# Fitting a helical minibinder to a Bacillus Ger(x)C domain

A surface rich in lysine and arginine poses an awkward chemical problem. Acidic side chains can pair with it, but exposed charges are already well solvated, and the long hydrocarbon stems beneath them offer a competing way to make contact. The surface here, spanning strands, loops and helical residues, belonged to a Ger(x)C family spore germination C-terminal domain-containing protein from Bacillus. All structures and binding effects described here were computed, and none was measured.

Target sequence: MIEKPKITISPIMSSKPILFNIRVEVQAGINEKIKEISDKELITKTEDIIKLEILKSFEKGIEINADIYKLGESLYRQNPRKWKEEVKTDSFYLNEHSIKNLKVKVNLVNSGKLKNQDGS

Starting 93-residue minibinder: NRKKYFVNYVKKIYPQSKKRVKSFVKKNNLDPEEEEMLDEKLNIIKEFIQDFVDDDDDDDDDDDEDEFWEMLEDEMENLRYLMEEILKRKRRR

Folding the sequences together gives this model.
Amino acid sequence: MIEKPKITISPIMSSKPILFNIRVEVQAGINEKIKEISDKELITKTEDIIKLEILKSFEKGIEINADIYKLGESLYRQNPRKWKEEVKTDSFYLNEHSIKNLKVKVNLVNSGKLKNQDGS
Amino acid sequence: NRKKYFVNYVKKIYPQSKKRVKSFVKKNNLDPEEEEMLDEKLNIIKEFIQDFVDDDDDDDDDDDEDEFWEMLEDEMENLRYLMEEILKRKRRR
Repeated sequence: MIEKPKITISPIMSSKPILFNIRVEVQAGINEKIKEISDKELITKTEDIIKLEILKSFEKGIEINADIYKLGESLYRQNPRKWKEEVKTDSFYLNEHSIKNLKVKVNLVNSGKLKNQDGS
Repeated sequence: NRKKYFVNYVKKIYPQSKKRVKSFVKKNNLDPEEEEMLDEKLNIIKEFIQDFVDDDDDDDDDDDEDEFWEMLEDEMENLRYLMEEILKRKRRR
């Protein structure tokens, strides 16, 4: 079970074209023991799955000329003058390379069967 | 150890950046809109660092640390870019 994600979109103002770093932090709950894999393995696999889903959805948006994660709006909100400059010079565009770094961090929220460890 | 040193170093970045922005705002007599843009950028940096510090209890891969550093450098460059952009406008006036 995944709770509300925290998403941070960071345009890279000095890049040409403008690229974006995206960070996604999610809290994921497990209600029952499903497999004999470690928490680290489960976290890593979940992060990989979410990362692939994000990238796949972004690519689908690119195919239909849709900015589904609103990267352009994020640029406008964070530096309106840079956005205006890019639009005026027809320099803003998105493609499958527009996401420079995508970091997904999954924090497991256990059922509480084990003692809540400081770093669990 | 290495990880703890890295975290302690990273923790200093936000206070130093905040101090630089405060000095920049005062020295260059920025208007409230310009100051707000810089404060928003500082908040992004603050939240980014806080997220990293909060999950340093995990057994992280080496890739996590490199990726974090690259992304933090990009955010710091964005702050510098904005400051330079503001200065260019001030000199033209």

The binder faced the target with its second and third helices and the acidic loop between them. Each trial changed the parent, meaning the best design up to that point, and was compared with it. All substitutions were in the binder.

## The middle of helix 3

In trial 1, D74->Q scored far below the parent. The aspartate had rested against the target's I12, hydrogen bonded to its N21 and formed a salt bridge with its K100. With glutamine, the complex could not be modelled with confidence, so there were no reliable new contacts to compare. Losing the charge may have removed an anchor that this particular arrangement needed. The starting design remained the parent.

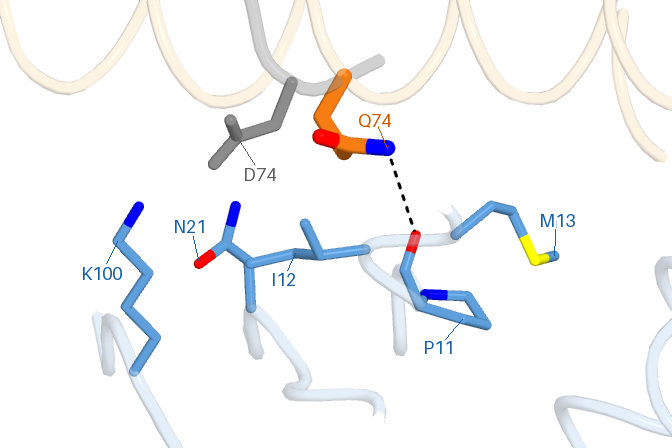
D74->Q near the target's I12, N21 and K100, with the old side chain gray, the new one orange and target residues blue. Dashes in these pictures mark polar contacts in a single prediction; the description keeps to bonds found in a majority of the models.

## Facing the target's R77 to R81

Trial 2, E40->Y, was predicted to be neutral. The glutamate had no consistent partner, whereas the tyrosine lay against the target's Q78. That added contact brought no computed advantage, and the substitution was not kept.

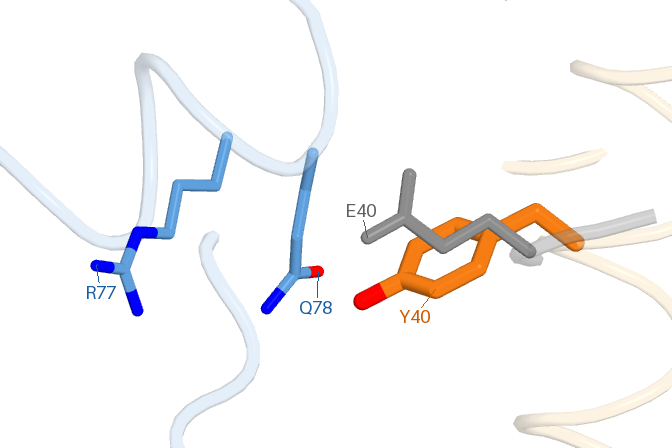
E40->Y beside the target's R77 and Q78.

With K41->N/R89->Y in trial 3, computed binding went up. The binder's K41 had only grazed the target's Q78, but the shorter asparagine hydrogen bonded to that residue's backbone. At binder position 89, arginine had leaned on the target's R81, bringing like charges together, and tyrosine kept the contact without the repulsion. The binder's E34 also gained packing and a salt bridge with target R81, and its M37 reached target P80.

Both substitutions removed positive charge beside a basic patch, a plausible benefit, although their contributions could not be separated. The pair became part of the new parent.

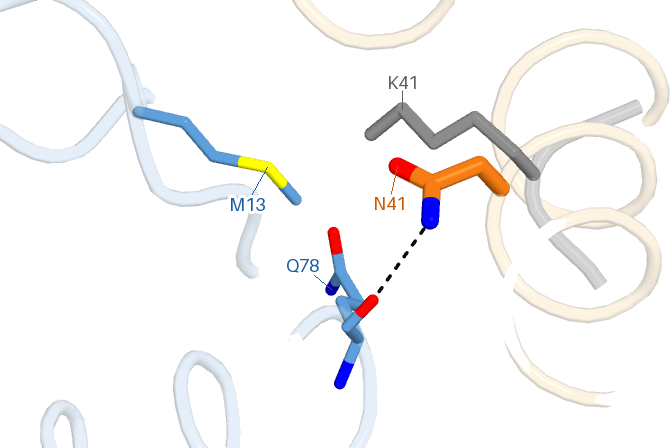
K41->N with the target's M13 and Q78.

## Across the target's strands

Trial 4 introduced F68->M, which was predicted to improve binding. Phenylalanine had made no lasting contact there, while methionine settled against the target's K103. Its flexible, unbranched chain may have fitted alongside the lysine stem more easily than a rigid ring.

Other contacts changed too. The binder's I44 met target S10, and the binder's E47 and E67 formed salt bridges with target K6 and K51, respectively. Some packing against the target's R77 and R81 was lost. The gain belonged to this one substitution, though perhaps partly through those rearrangements, and M68 was carried forward.

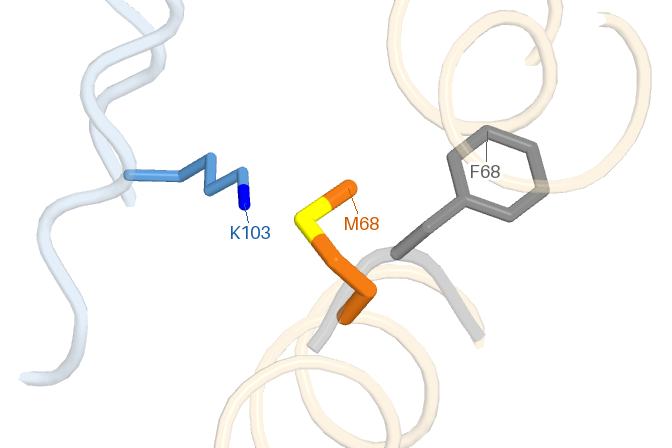
F68->M next to the target's K103.

The combination in trial 5, F48->S/Q50->F/Y89->E, was inferior by the score. The binder's F48 had covered target S10 and R23, but the small serine only brushed R23. Binder position 50 stayed out of the interface with either side chain. Glutamate at 89 hardly reached the target's R81, despite having the complementary charge, and the salt bridge to target K51 disappeared.

Removing both aromatic contacts probably outweighed the new packing by the binder's M71 and L82, but no single substitution could be blamed. The parent was retained.

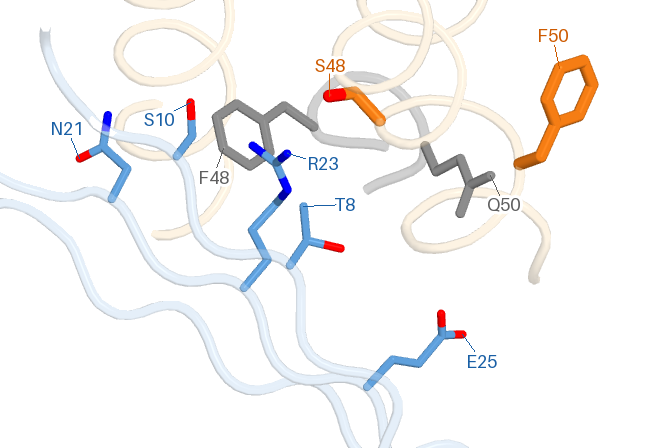
F48->S/Q50->F with the target's T8, S10, N21, R23 and E25.

In trial 6, E67->F/D74->Q/L82->I scored above the parent. At binder position 67, a salt bridge to target K51 gave way to a ring nestled among the target's I22, R23, N101, L102 and K103. Such a patch can suit an aromatic group because it offers hydrophobic surface, including the stems of its basic residues. The binder's Q74 kept contact with target I12 but lost the aspartate's polar links to N21 and K100. Its I82 touched target M13 as well as N79, which leucine had already reached.

The binder also shifted on the target. Its E40 now paired with target R77 and its E34 regained packing against target R81, while its I44 left target T8 and S10 and its E47 left target K6.

All three substitutions entered the parent, including the D74->Q that had been so deleterious by prediction in trial 1. F67 or the earlier changes may have made the aspartate dispensable, but nothing showed that glutamine itself helped.

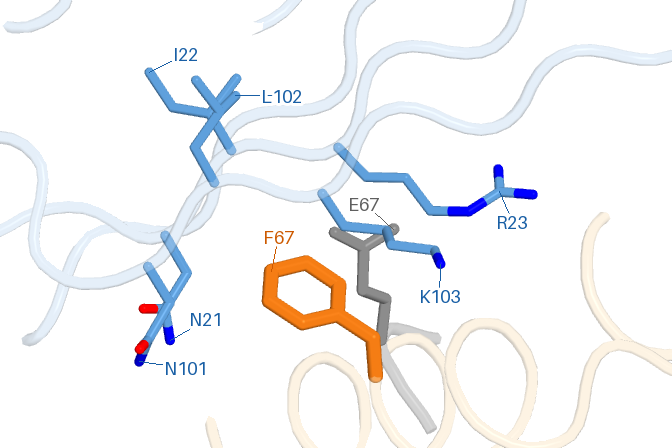
E67->F among the target's I22, R23, N101, L102 and K103, with the old binder laid onto the new pose.

## Acidic contacts and their neighbours

Computed binding went down in trial 7, which combined E40->T/E47->I/M68->A. The binder's E40 and E47 had both formed salt bridges with target R77. Threonine barely reached that arginine, and isoleucine found no regular partner. The binder's M68, which in this parent lay against target R23, lost that contact as alanine. Farther away, the binder's D61 lost its bridge to target K105, and its F67 drew away from target L102.

Stripping R77 of its acidic partners and shortening the methionine were both plausible costs. None of the substitutions was kept.

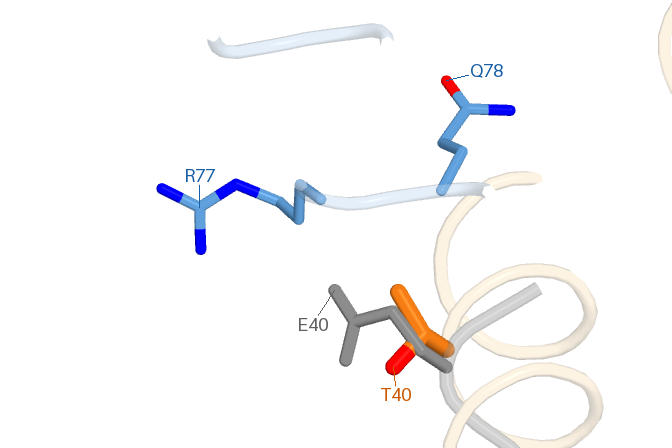
E40->T beside the target's R77 and Q78.

Trial 8, E34->Q/D61->N/Y89->N, was predicted to impair binding. The binder's E34 and Y89 had both lain against target R81, with the glutamate also supplying a salt bridge. Glutamine at 34 made no consistent contact, and asparagine at 89 only skimmed the arginine. In the binder's loop, D61 had bridged to target K103 and K105, which N61 scarcely touched. Binder F67 again lost target L102.

With several interactions weakened together, this trial alone could not locate the cost. The parent stayed as it was.

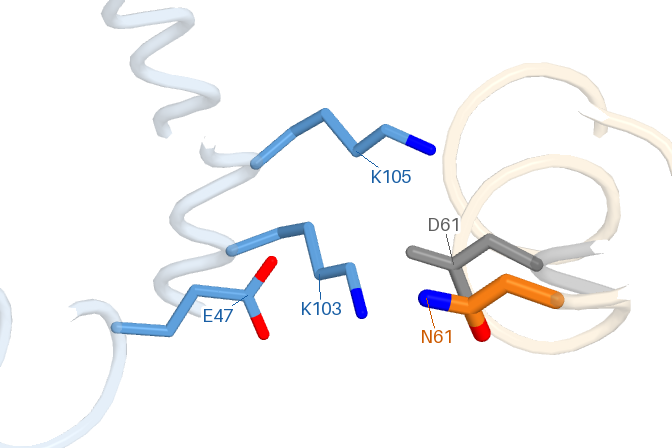
D61->N near the target's E47, K103 and K105.

Trial 9 applied E40->Y to the current parent, and it scored about level. Unlike in trial 2, the glutamate now had a salt bridge to lose, with target R77. Tyrosine replaced it with packing against the target's R77 and Q78, apparently an even exchange. The charge at binder position 40 therefore seemed optional, at least with a large side chain in its place. The parent kept glutamate.

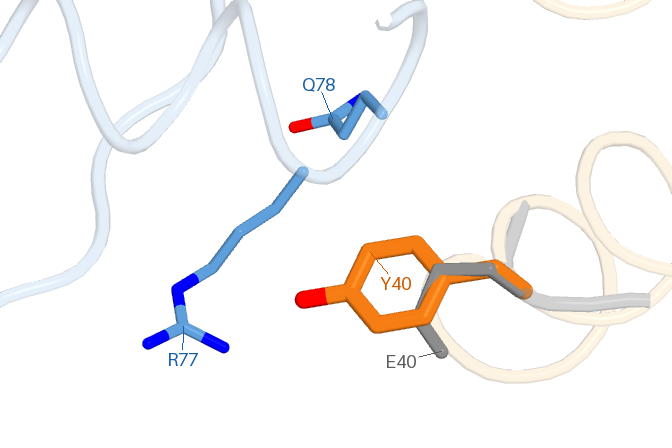
E40->Y alongside the target's R77 and Q78.

## The two ends of the interface

In trial 10, M37->Q/F67->R was predicted to be deleterious. The binder's M37 had rested on target N79 and P80, whereas glutamine hydrogen bonded to target N79 and the backbone of Q78. Arginine at binder position 67 gave up all of the ring's packing and sat near target K51, a like charge.

The binder moved, regaining contacts with the target's K6, T8 and R23 but losing the hydrogen bonds from its N41 to target Q78. Vacating the aromatic site and adding positive charge seemed the likelier cause, although M37->Q was never tried alone. Both substitutions were discarded.

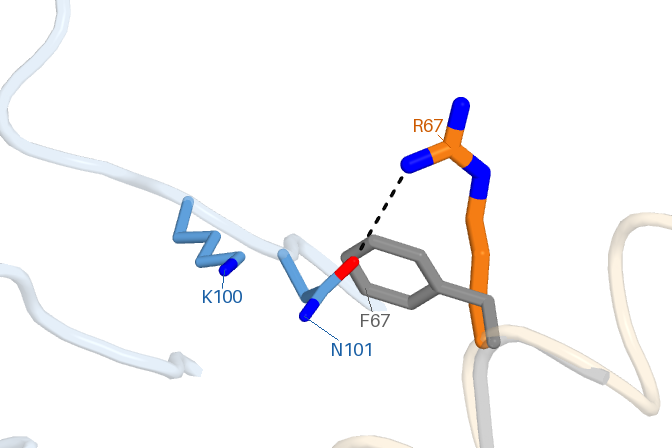
F67->R near the target's K100 and N101, with the old binder laid onto the new pose.

## The loops and the edge of helix 2

D58->S left computed binding essentially unchanged in trial 11. This loop aspartate had no regular partner, and serine made only glancing contact with target K105. With other acids nearby, the binder could apparently spare this charge. The parent was unchanged.

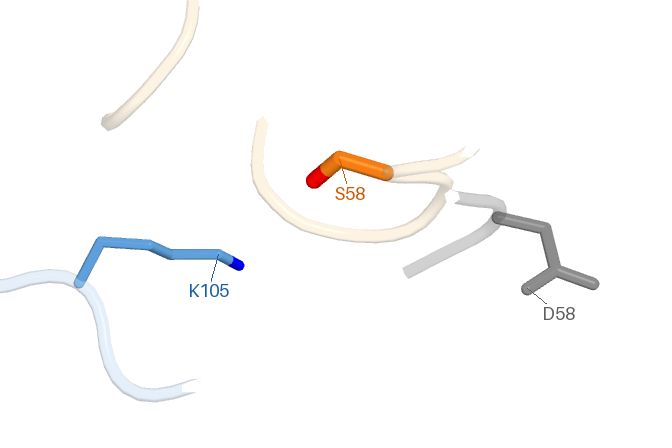
D58->S near the target's K105, with the old binder laid onto the new pose.

Trial 12 paired N29->K/E40->Y and was neither superior nor inferior by the score. Binder position 29 did not engage the target with either residue, and Y40 again traded the salt bridge for packing against target R77 and Q78. Extra positive charge away from the interface appeared harmless, but neither substitution was adopted.

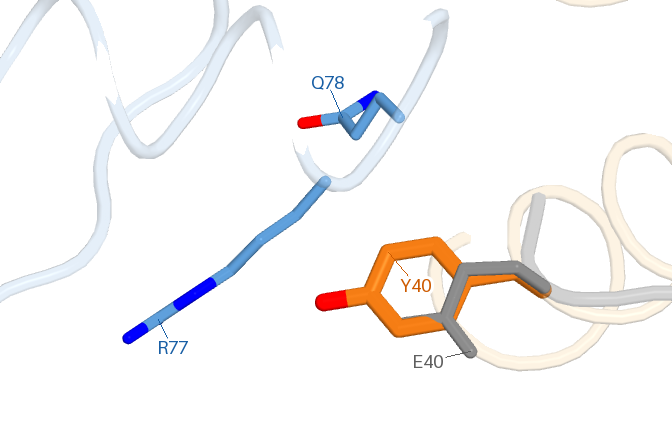
E40->Y with the target's R77 and Q78.

For F48->M in trial 13, the predicted effect was neutral. The binder's phenylalanine had lain across target T8 and S10, which methionine touched only lightly. The ring was thus not essential in this parent, a reason for caution about blaming F48->S for trial 5, though that involved a smaller residue and a different pose. F48 stayed.

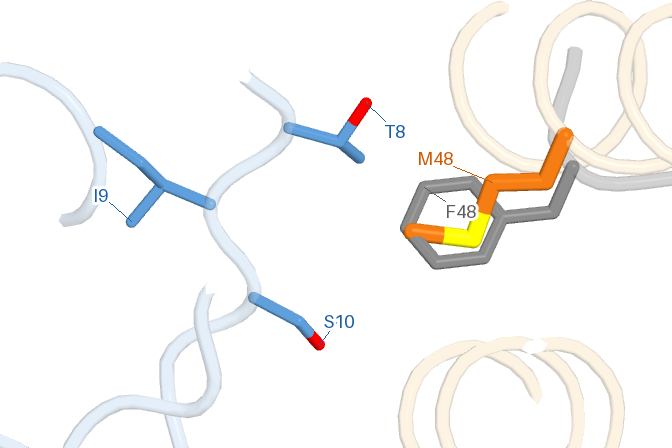
F48->M over the target's T8, I9 and S10.

Trial 14, E40->Y/D61->N, scored about the same as the parent. Tyrosine made its familiar contacts with target R77 and Q78. Asparagine lost the salt bridges to target K103 and K105, but also removed a like charge from beside the target's own E47, which may have offset the loss. Some packing against target Q78 and N79 by the binder's N41 and I82 also disappeared.

Since E40->Y alone had been neutral, D61->N appeared tolerable too. That pointed to the substitutions around target R81 as the likelier problem in trial 8. The parent was retained.

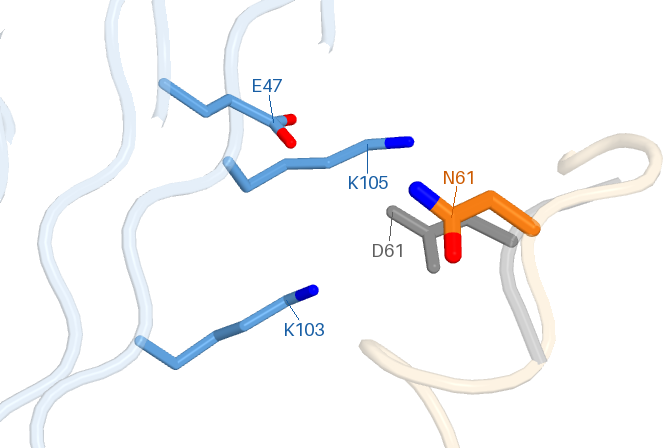
D61->N beside the target's E47, K103 and K105.

## Positions outside the contact surface

With E73->M/R91->A in trial 15, computed binding held steady. Neither helix 3 position had consistent contact with the target before or after, so the changes in charge and size had little to act on. They were not carried forward.

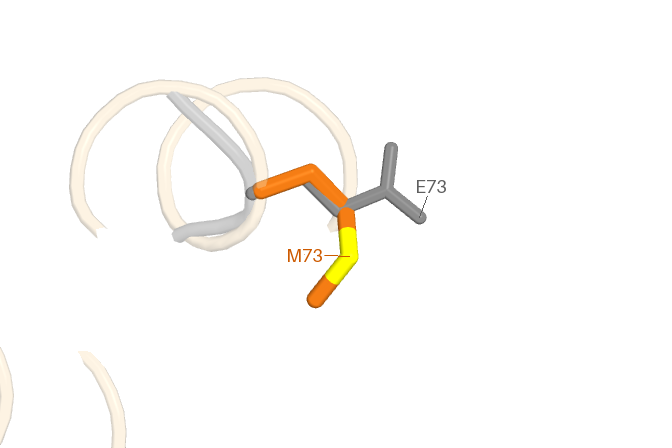
E73->M, with no target residue close enough to be drawn.

Trial 16 combined N8->S/E40->Y/M76->L and was predicted to be neutral. Binder positions 8 and 76 remained outside the interface, and Y40 again lay against target R77 and Q78. The binder's D55 moved away from the like charge of target E25, while its I82 lost contact with target N79. These shifts made no evident difference, and the parent stood.

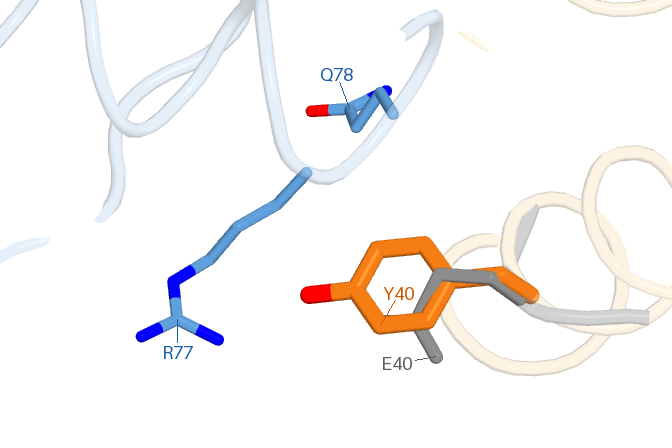
E40->Y next to the target's R77 and Q78.

## The complete interface

The best design overall came from trial 6 and carried K41->N/E67->F/F68->M/D74->Q/L82->I/R89->Y. It scored far above the starting design, and its interface was predicted with confidence.

Final sequence: NRKKYFVNYVKKIYPQSKKRVKSFVKKNNLDPEEEEMLDENLNIIKEFIQDFVDDDDDDDDDDDEDFMWEMLEQEMENLRYIMEEILKYKRRR

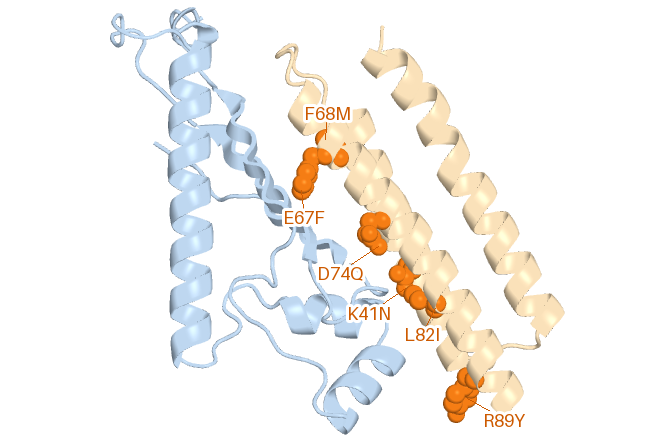
The final complex, with the target pale blue, the binder pale orange and side chains that differ from the start shown as orange spheres.

The predictions favored nonpolar side chains across the target's strands. That meant an aromatic ring at binder position 67, among target I22, R23 and N101 to K103, and a flexible methionine at 68, the one gain traced to a single substitution. The binder's M71 spanned target T8 to S10 and N21 to R23. Its E75, N78 and Y81 supplied hydrogen bonds to target S10, the backbone of P11 and M13, and K82, respectively. These four binder positions were never varied, so their importance was inferred from contacts alone.

Around the target's R77 to R81, the favored arrangement had asparagine at binder position 41 bonding to the Q78 backbone, glutamate at 34 and tyrosine at 89 against R81, and an acid at 47 facing R77. This evidence came from combined substitutions. Binder positions 40, 48, 58 and 61 tolerated the alternatives seen in the neutral trials, while the need for aspartate at 74 depended on the rest of the design.

The predictions argued against placing positive charge beside the target's basic residues, shrinking several packing side chains together, or removing multiple partners of target R77 or R81 at once. They favored side chains that lay along the target's lysines and arginines, backed by well-placed salt bridges, over charge complementarity alone.